# Nanobody mutations against a DUF5678 domain-containing protein

The target is a DUF5678 domain-containing protein from an Acidobacteriota bacterium.

Target sequence: MSAEQKTRLAAELDYYAAHKREWLKEHCEKYVVIQDDNVLGFYASFEAAFRAGVGAFGVGRDFLVQQVLEHEPVYFVY

Starting nanobody, numbered sequentially along the chain: QVKLQESGGGLVQPGESLTLSCAVSVRVSSLYFLGWYRQAPGKQREMVASISSGGSTDYLDSVKGRFTVSRDNTKNTVKLQMNSLKPEDTAIYYCNAVEQYINYFGAYWGQGTQVTVSS

Modelled complex:
């Protein structure tokens, strides 16, 4: 059996939420690239972040590109 | 969750054509980016072709005029038409989708389909 298929980006979103407060001090509005618990870096644009993610993680590996923002989006779960 | 499934790969002779297809589990018209990447053994991965949400396309220089990327909103697929294939096009081809959420982007990949052009 192949490895258990993980829920896409759940771990990365959790990692972001846990570290966002720290990152806002020097990376506000930058784009962070995360795969699992690995932070590749912070980038000025989506295009730069995406290119870096592909370069570092290769093809076939999901990753998160998250803009570091002061305000959380509003989520409704019903 | 976003799921991507490539198909259409195979073994062909130089000068022949193949059509790669990628079935996507979300509406392709709503995706920020759709594209094809490839990687051959011992070589760096490269973006082959992409199509944005607005329909703008971009291509690797070595495939321009030979390859065409398109999306089919009815079948919910992304296609790569590959004409005049050369041995240098031999690689695993990966479908890629970028989904935009309110304040983040997810980059997702299929498992790949092998294209082999005999030398």

Every structure and outcome here is a computed prediction, and none is a laboratory measurement.

## Glycine 106 to threonine

What happens when the binder's CDR3 loop takes the mutation glycine 106 to threonine?

Computed binding goes down. Threonine restricts the backbone more than glycine does, but neither this variant nor the starting design has a reliable pose, so no contact explains the drop. The starting design remains the running best.

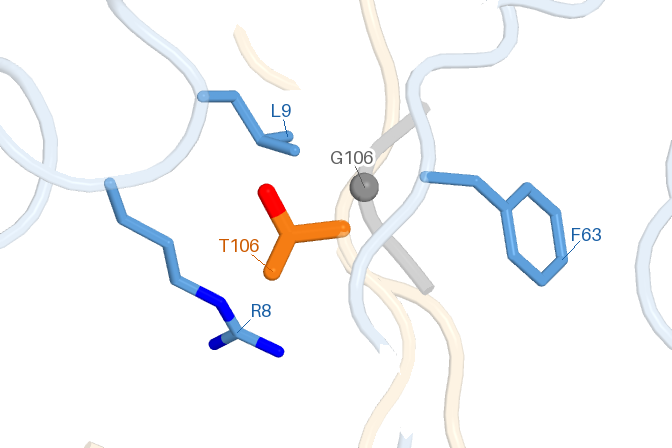
Glycine 106 to threonine near target Arg8, Leu9 and Phe63, with the old side chain gray, the new one orange and target residues blue. The close-ups each come from a single predicted structure, whose polar contacts are dashed; the discussion ignores those that don't recur across predictions.

## Tyrosine 32 to phenylalanine and phenylalanine 105 to leucine

How does the binder fare with tyrosine 32 to phenylalanine in CDR1 and phenylalanine 105 to leucine in CDR3?

It is predicted to bind more weakly. One mutation removes a hydroxyl and the other an aromatic ring. With the binder's placement still uncertain, the loss cannot be traced to either.

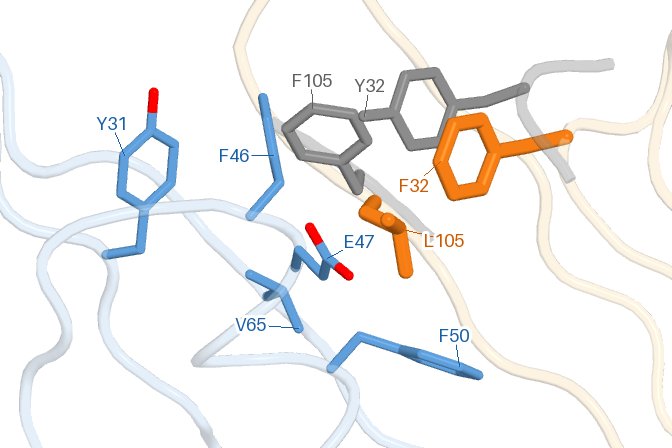
Tyrosine 32 to phenylalanine and phenylalanine 105 to leucine, with target Tyr31, Phe46, Glu47, Phe50 and Val65.

## Tyrosine 104 to histidine and phenylalanine 105 to asparagine

What if CDR3 carries both tyrosine 104 to histidine and phenylalanine 105 to asparagine?

The pair is predicted to be damaging. Two large aromatic side chains become smaller and more polar, though there is no dependable pose to show what that costs at the interface.

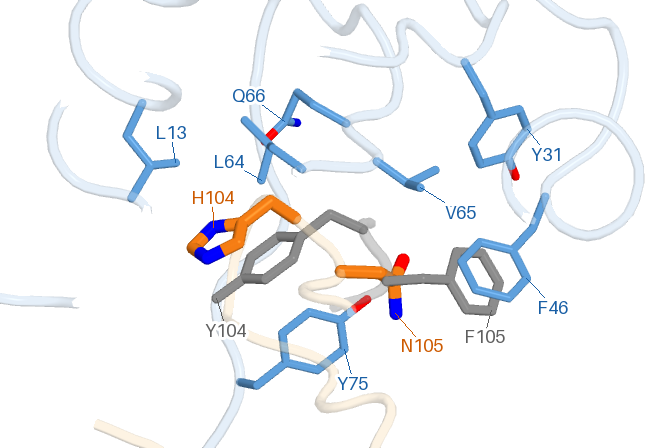
Tyrosine 104 to histidine and phenylalanine 105 to asparagine, with target Leu13, Phe46, Leu64, Val65 and Gln66.

## Tyrosine 104 to histidine

What does tyrosine 104 to histidine do alone?

It is predicted to be tolerated, with no clear gain, and is not kept. The pose remains unresolved, but the comparison suggests that the previous drop came from Asn105, alone or in combination with His104.

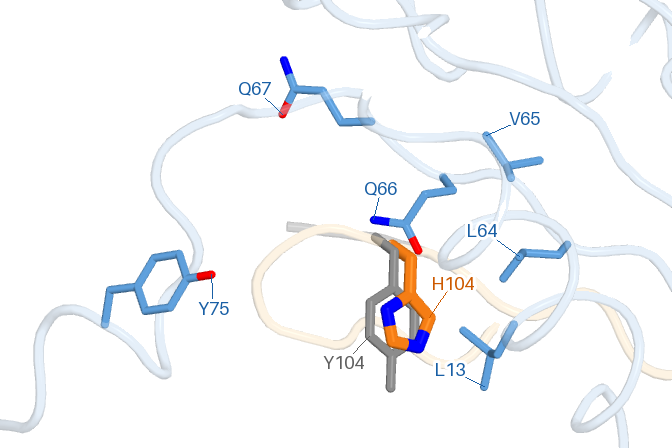
Tyrosine 104 to histidine, with target Leu13, Leu64, Gln66 and Tyr75.

## Tyrosine 32 to serine and tyrosine 108 to phenylalanine

How do tyrosine 32 to serine in CDR1 and tyrosine 108 to phenylalanine in CDR3 affect the binder?

Together they are expected to hurt. The binder gives up a ring at position 32 and a hydroxyl at 108, and the modelled complex is too uncertain to say which matters.

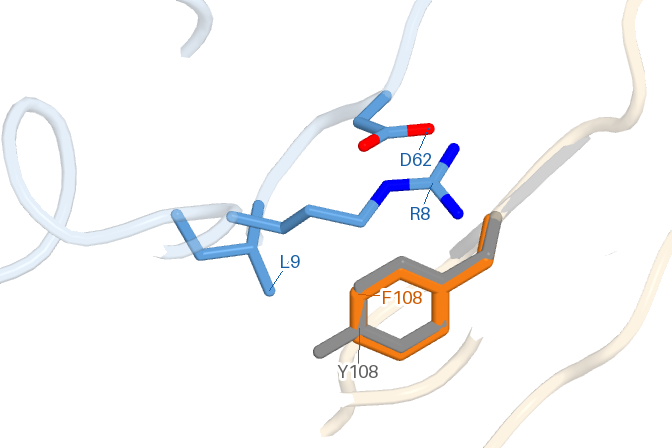
Tyrosine 108 to phenylalanine, with target Arg8, Leu9 and Asp62.

## Valine 98 to isoleucine and tyrosine 108 to threonine

What comes of valine 98 to isoleucine and tyrosine 108 to threonine, at opposite ends of CDR3?

Computed binding stays about level. One side chain grows a little and the other shrinks considerably, yet no trustworthy pose emerges. Neither mutation is carried forward.

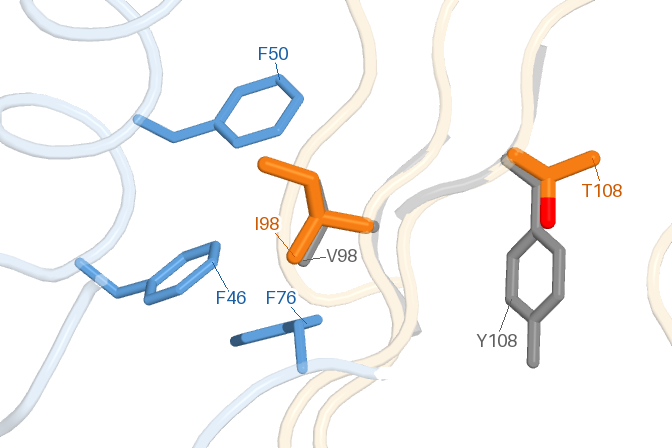
Valine 98 to isoleucine and tyrosine 108 to threonine, with the old binder laid onto the new pose and target Phe46, Phe50 and Phe76 drawn.

## Valine 98 to isoleucine and tyrosine 108 to phenylalanine

What if valine 98 to isoleucine is paired with tyrosine 108 to phenylalanine?

These conservative mutations are predicted to be tolerated, leaving the running best unchanged and the pose unsettled. Phe108 does no apparent harm here, which points toward Ser32 in the earlier drop without isolating it.

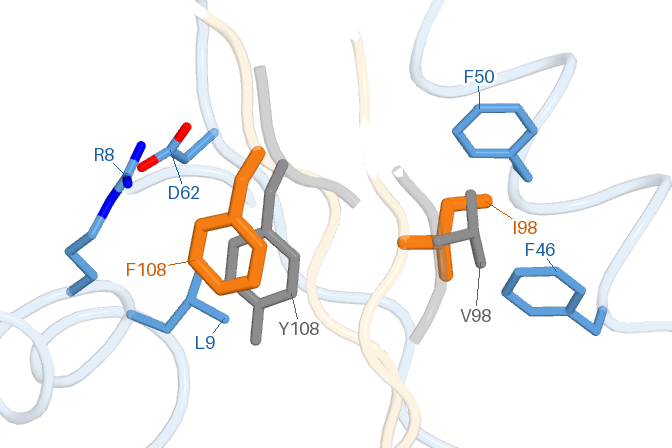
Valine 98 to isoleucine and tyrosine 108 to phenylalanine, with target Arg8, Leu9, Phe46, Phe50 and Asp62.

## Tyrosine 32 to glutamate and tyrosine 104 to aspartate

How does the binder respond to tyrosine 32 to glutamate in CDR1 and tyrosine 104 to aspartate in CDR3?

Computed binding goes down. Both rings give way to negative charges, which are costly to bury. That is only a possible reason, since no contacts can be assigned with confidence.

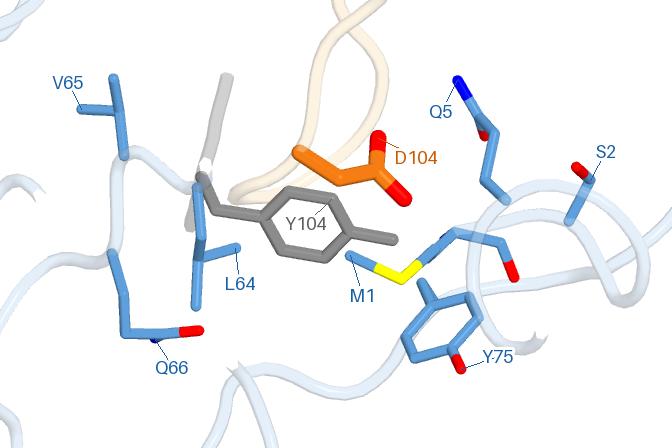
Tyrosine 104 to aspartate, with target Gln5, Leu64, Gln66 and Tyr75.

## Asparagine 103 to proline

What is the effect of asparagine 103 to proline, in the middle of CDR3?

The variant is predicted to bind more weakly. Proline stiffens the loop and removes both a polar side chain and a backbone hydrogen-bond donor. Without a reliable pose, the cause stays open.

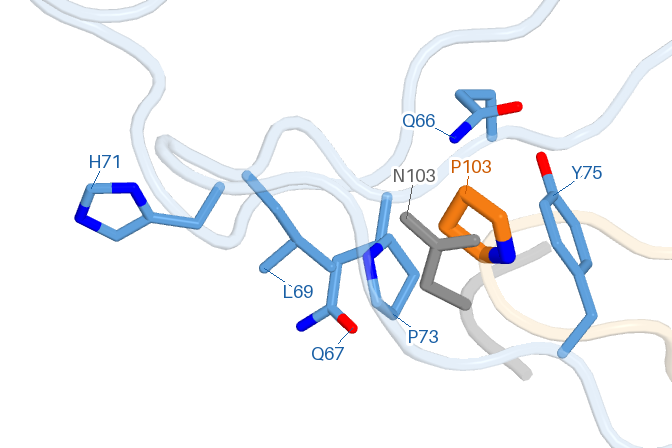
Asparagine 103 to proline, with target Gln66, Gln67, Leu69 and Pro73.

## Glutamate 99 to leucine

What does glutamate 99 to leucine do in CDR3?

Computed binding hardly moves. Trading a negative charge for a hydrophobic side chain leaves the binder's placement as uncertain as before, and the starting design is still the running best.

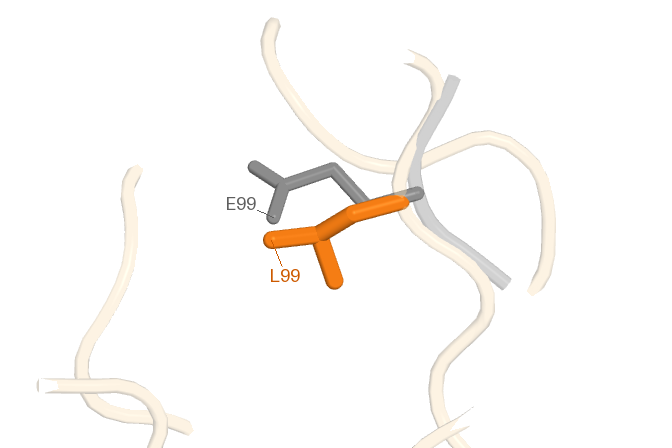
Glutamate 99 to leucine, with no target residue close enough to be drawn.

## Tyrosine 101 to lysine and isoleucine 102 to glycine

What follows from tyrosine 101 to lysine and isoleucine 102 to glycine, neighbors in CDR3?

Computed binding goes up sharply, and this variant becomes the running best. The binder now has a defined pose, in which Lys101 lies against target Tyr75 and Gly102 just grazes target Pro73 and Tyr75.

Lysine's long hydrocarbon stem can rest on an aromatic ring, while glycine allows turns that isoleucine resists. These contacts are modest, so the gain may come from letting the rest of CDR3 settle onto the target. Neither mutation can be credited separately.

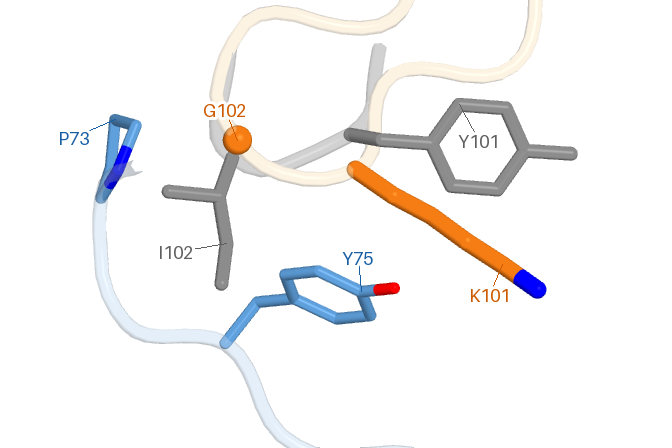
Tyrosine 101 to lysine and isoleucine 102 to glycine, with target Pro73 and Tyr75.

## Tyrosine 104 to arginine

How does the running best respond to tyrosine 104 to arginine in CDR3?

It is predicted to bind more tightly, and Arg104 is carried forward. The binder's Tyr104 rests on target Leu13 and Leu64. Arginine keeps Leu13, exchanges Leu64 for Gln66 and Tyr75, and hydrogen-bonds to Tyr75, while binder Asn103 loses its hydrogen bond to target Gln66.

Arginine plausibly suits this mixed surface because its stem packs while its tip reaches polar groups. The shorter histidine brought no gain, although that was in the starting design.

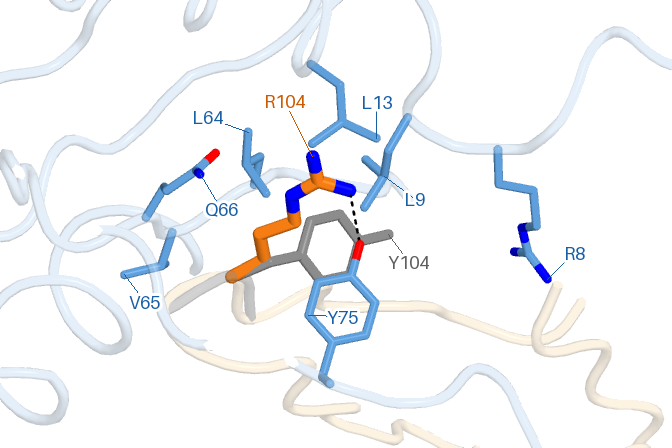
Tyrosine 104 to arginine, with target Leu13, Leu64, Gln66 and Tyr75.

## Tyrosine 108 to glycine

What happens with tyrosine 108 to glycine, at the end of CDR3?

The mutation is predicted to be severely damaging. In the running best, binder Tyr108 sits against target Arg8 and Leu9, whereas the glycine variant has no reliable pose. Removing the side chain probably takes away that packing and loosens the loop. Threonine was tolerated here earlier, but in a design with no settled pose to lose.

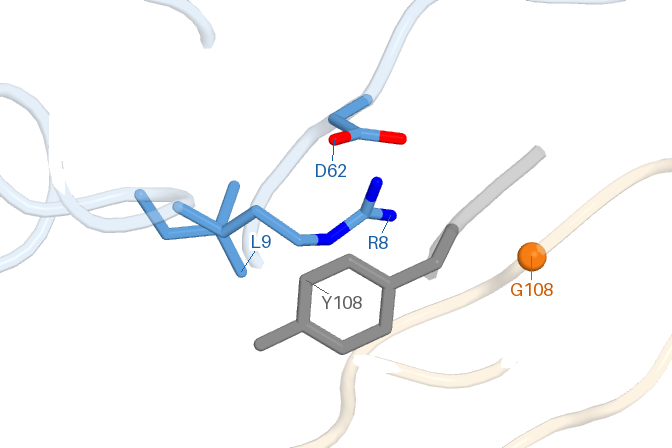
Tyrosine 108 to glycine, with target Arg8, Leu9 and Asp62.

## Phenylalanine 105 to leucine

What does the CDR3 mutation phenylalanine 105 to leucine do alone?

Computed binding goes down steeply. Binder Phe105 nestles against target Tyr31, Phe46 and Val65, and its backbone hydrogen-bonds to that of Val65. Leucine keeps the backbone bond but packs only against Phe46.

Elsewhere, binder Gln39, Tyr94 and Lys101 lose their contacts with target Val59, Gly60 and Tyr75, respectively. Binder Asn103 regains its bond to target Gln66 and Arg104 picks up target Leu64, without making up the loss. The broad ring seems to seat the binder in a way leucine cannot.

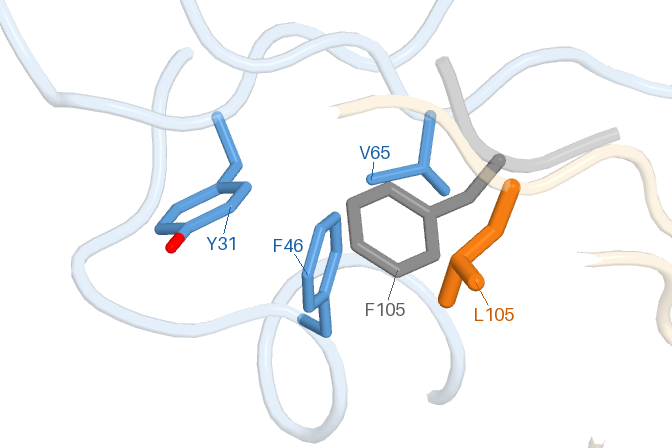
Phenylalanine 105 to leucine, with target Tyr31, Phe46 and Val65.

## Glycine 102 to serine and alanine 107 to proline

How does CDR3 take glycine 102 to serine together with alanine 107 to proline?

The variant is predicted to bind far more weakly, and its pose is no longer dependable. In the running best, Gly102 only brushes target Pro73 and Tyr75, while Ala107 tucks against target Phe50 and Phe63 and forms a backbone hydrogen bond with Phe63.

Proline lacks a backbone NH and could disrupt that pairing, and serine could hinder a turn that needs glycine. Either or both may be responsible.

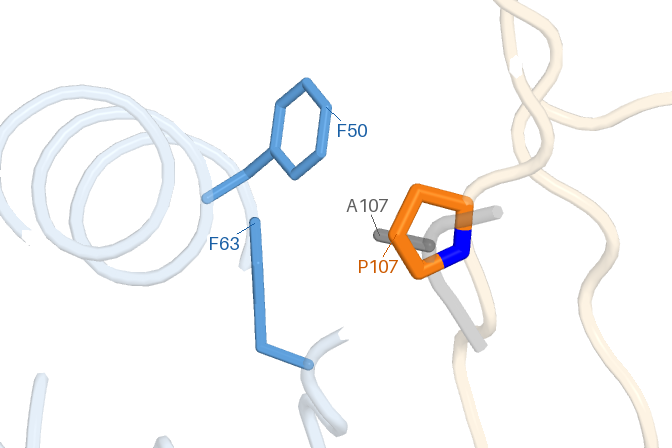
Alanine 107 to proline, with target Phe50 and Phe63.

## Arginine 104 to tyrosine and phenylalanine 105 to glutamate

What results from arginine 104 to tyrosine plus phenylalanine 105 to glutamate in CDR3?

The pair is expected to hurt badly. In the running best, Arg104 engages target Leu13, Gln66 and Tyr75, and Phe105 engages target Tyr31, Phe46 and Val65. The variant cannot be placed with confidence.

The first mutation undoes a predicted gain, but Tyr104 has already proved compatible with a defined pose. The loss of the pose therefore probably reflects Glu105, which brings a charge to a hydrophobic patch.

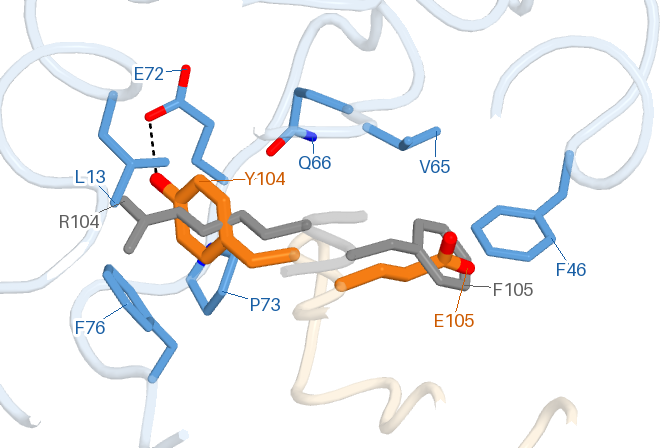
Arginine 104 to tyrosine and phenylalanine 105 to glutamate, with target Leu13, Phe46, Val65 and Gln66.

## Phenylalanine 33 to arginine and tyrosine 108 to leucine

What do phenylalanine 33 to arginine in CDR1 and tyrosine 108 to leucine in CDR3 do together?

They are predicted to be strongly advantageous, and the variant becomes the running best. Binder Phe33 makes only glancing contact with target Phe50, whereas Arg33 forms a salt bridge with target Glu47. Binder Leu108 keeps the tyrosine's packing against target Arg8 and Leu9 and adds Asp62.

An underused ring thus gives way to a complementary charge, and position 108 appears to need some bulk but no aromatic ring. How the gain divides between them is unknown.

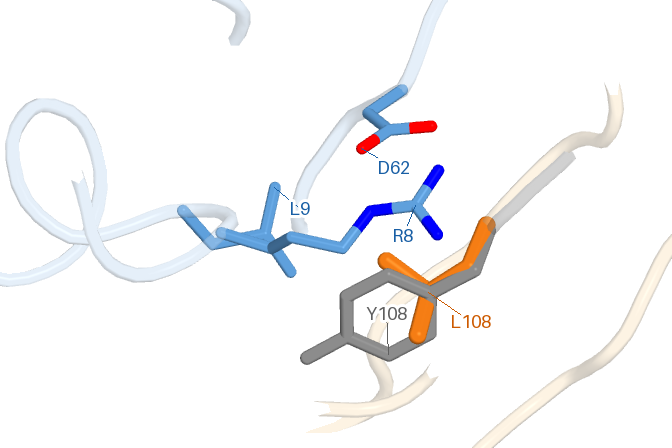
Tyrosine 108 to leucine, with target Arg8, Leu9 and Asp62.

## Tyrosine 32 to glutamine

How does tyrosine 32 to glutamine in CDR1 compare with the running best?

It is predicted to bind more weakly. Binder Tyr32 leans on target Phe46, which glutamine scarcely reaches, and framework Tyr37 also loses its contact with target Phe50. A flexible polar side chain likely covers this aromatic surface less well. Earlier replacements at 32, even phenylalanine, also accompanied predicted losses, though always alongside another mutation.

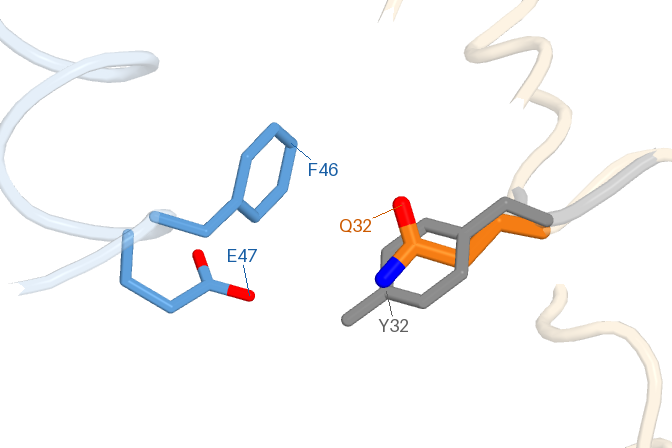
Tyrosine 32 to glutamine, with target Phe46 and Glu47.

## Arginine 33 to glutamine and lysine 101 to tyrosine

What is the effect of arginine 33 to glutamine in CDR1 with lysine 101 to tyrosine in CDR3?

Computed binding goes down, so neither mutation is kept. Binder Gln33 gives up the salt bridge to target Glu47 and only skims Phe46 and Phe50. Binder Tyr101 retains the lysine's contact with target Tyr75 and adds Met1 and Gln5. The extra packing may fail to offset the lost charge pair, but the two mutations are not separated.

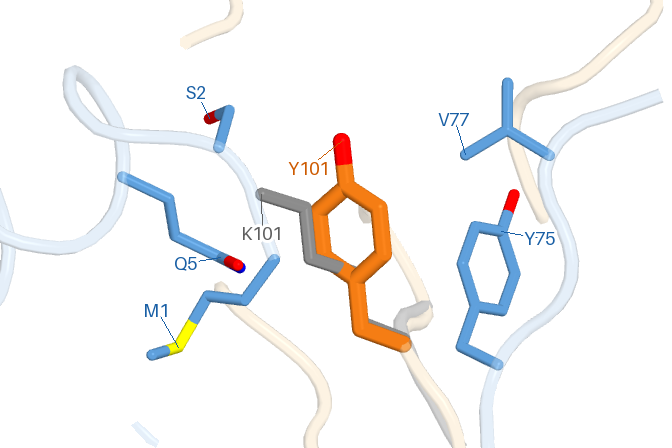
Lysine 101 to tyrosine, with target Met1, Gln5 and Tyr75.

## The overall best design

The best design carries phenylalanine 33 to arginine, tyrosine 101 to lysine, isoleucine 102 to glycine, tyrosine 104 to arginine and tyrosine 108 to leucine. It is predicted to bind far more tightly than the starting nanobody, with a confidently modelled interface.

Final sequence: QVKLQESGGGLVQPGESLTLSCAVSVRVSSLYRLGWYRQAPGKQREMVASISSGGSTDYLDSVKGRFTVSRDNTKNTVKLQMNSLKPEDTAIYYCNAVEQKGNRFGALWGQGTQVTVSS

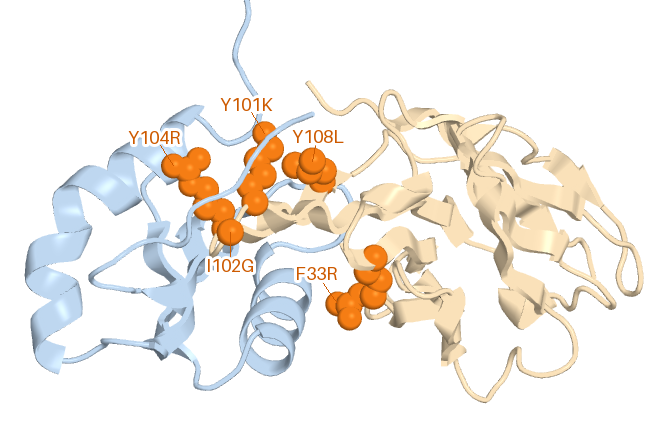
The whole final complex, with the target pale blue, the binder pale orange and the side chains that differ from the start as orange spheres.

## What this target wants from a binder

The predictions favor a CDR3 that runs along the target's strand, with the backbones of binder Asn103, Phe105 and Ala107 hydrogen-bonded to target Gln67, Val65 and Phe63. Along that stretch they favor an aromatic ring at 105 against target Phe46 and Val65, a long arginine at 104 against Leu13 and Gln66, and a hydrophobic side chain at 108 against Arg8 and Leu9. Lys101, beside target Tyr75, and Gly102 are favored as a pair.

In CDR1, the modelled interface suits tyrosine at 32 on target Phe46 and a positive charge at 33 facing Glu47. Binder Val98 helps cover target Phe46 and Phe50, while framework Tyr37, Gln39, Arg45, Tyr94 and Trp109, never varied here, gather around target Val59.

The predictions argue against shrinking or charging the side chain at 105, stripping 108 to glycine, and replacing the ring at 32 with a polar side chain. With less certainty, they also disfavor threonine at 106 and proline at 103 or 107, where CDR3 pairs with the target's backbone.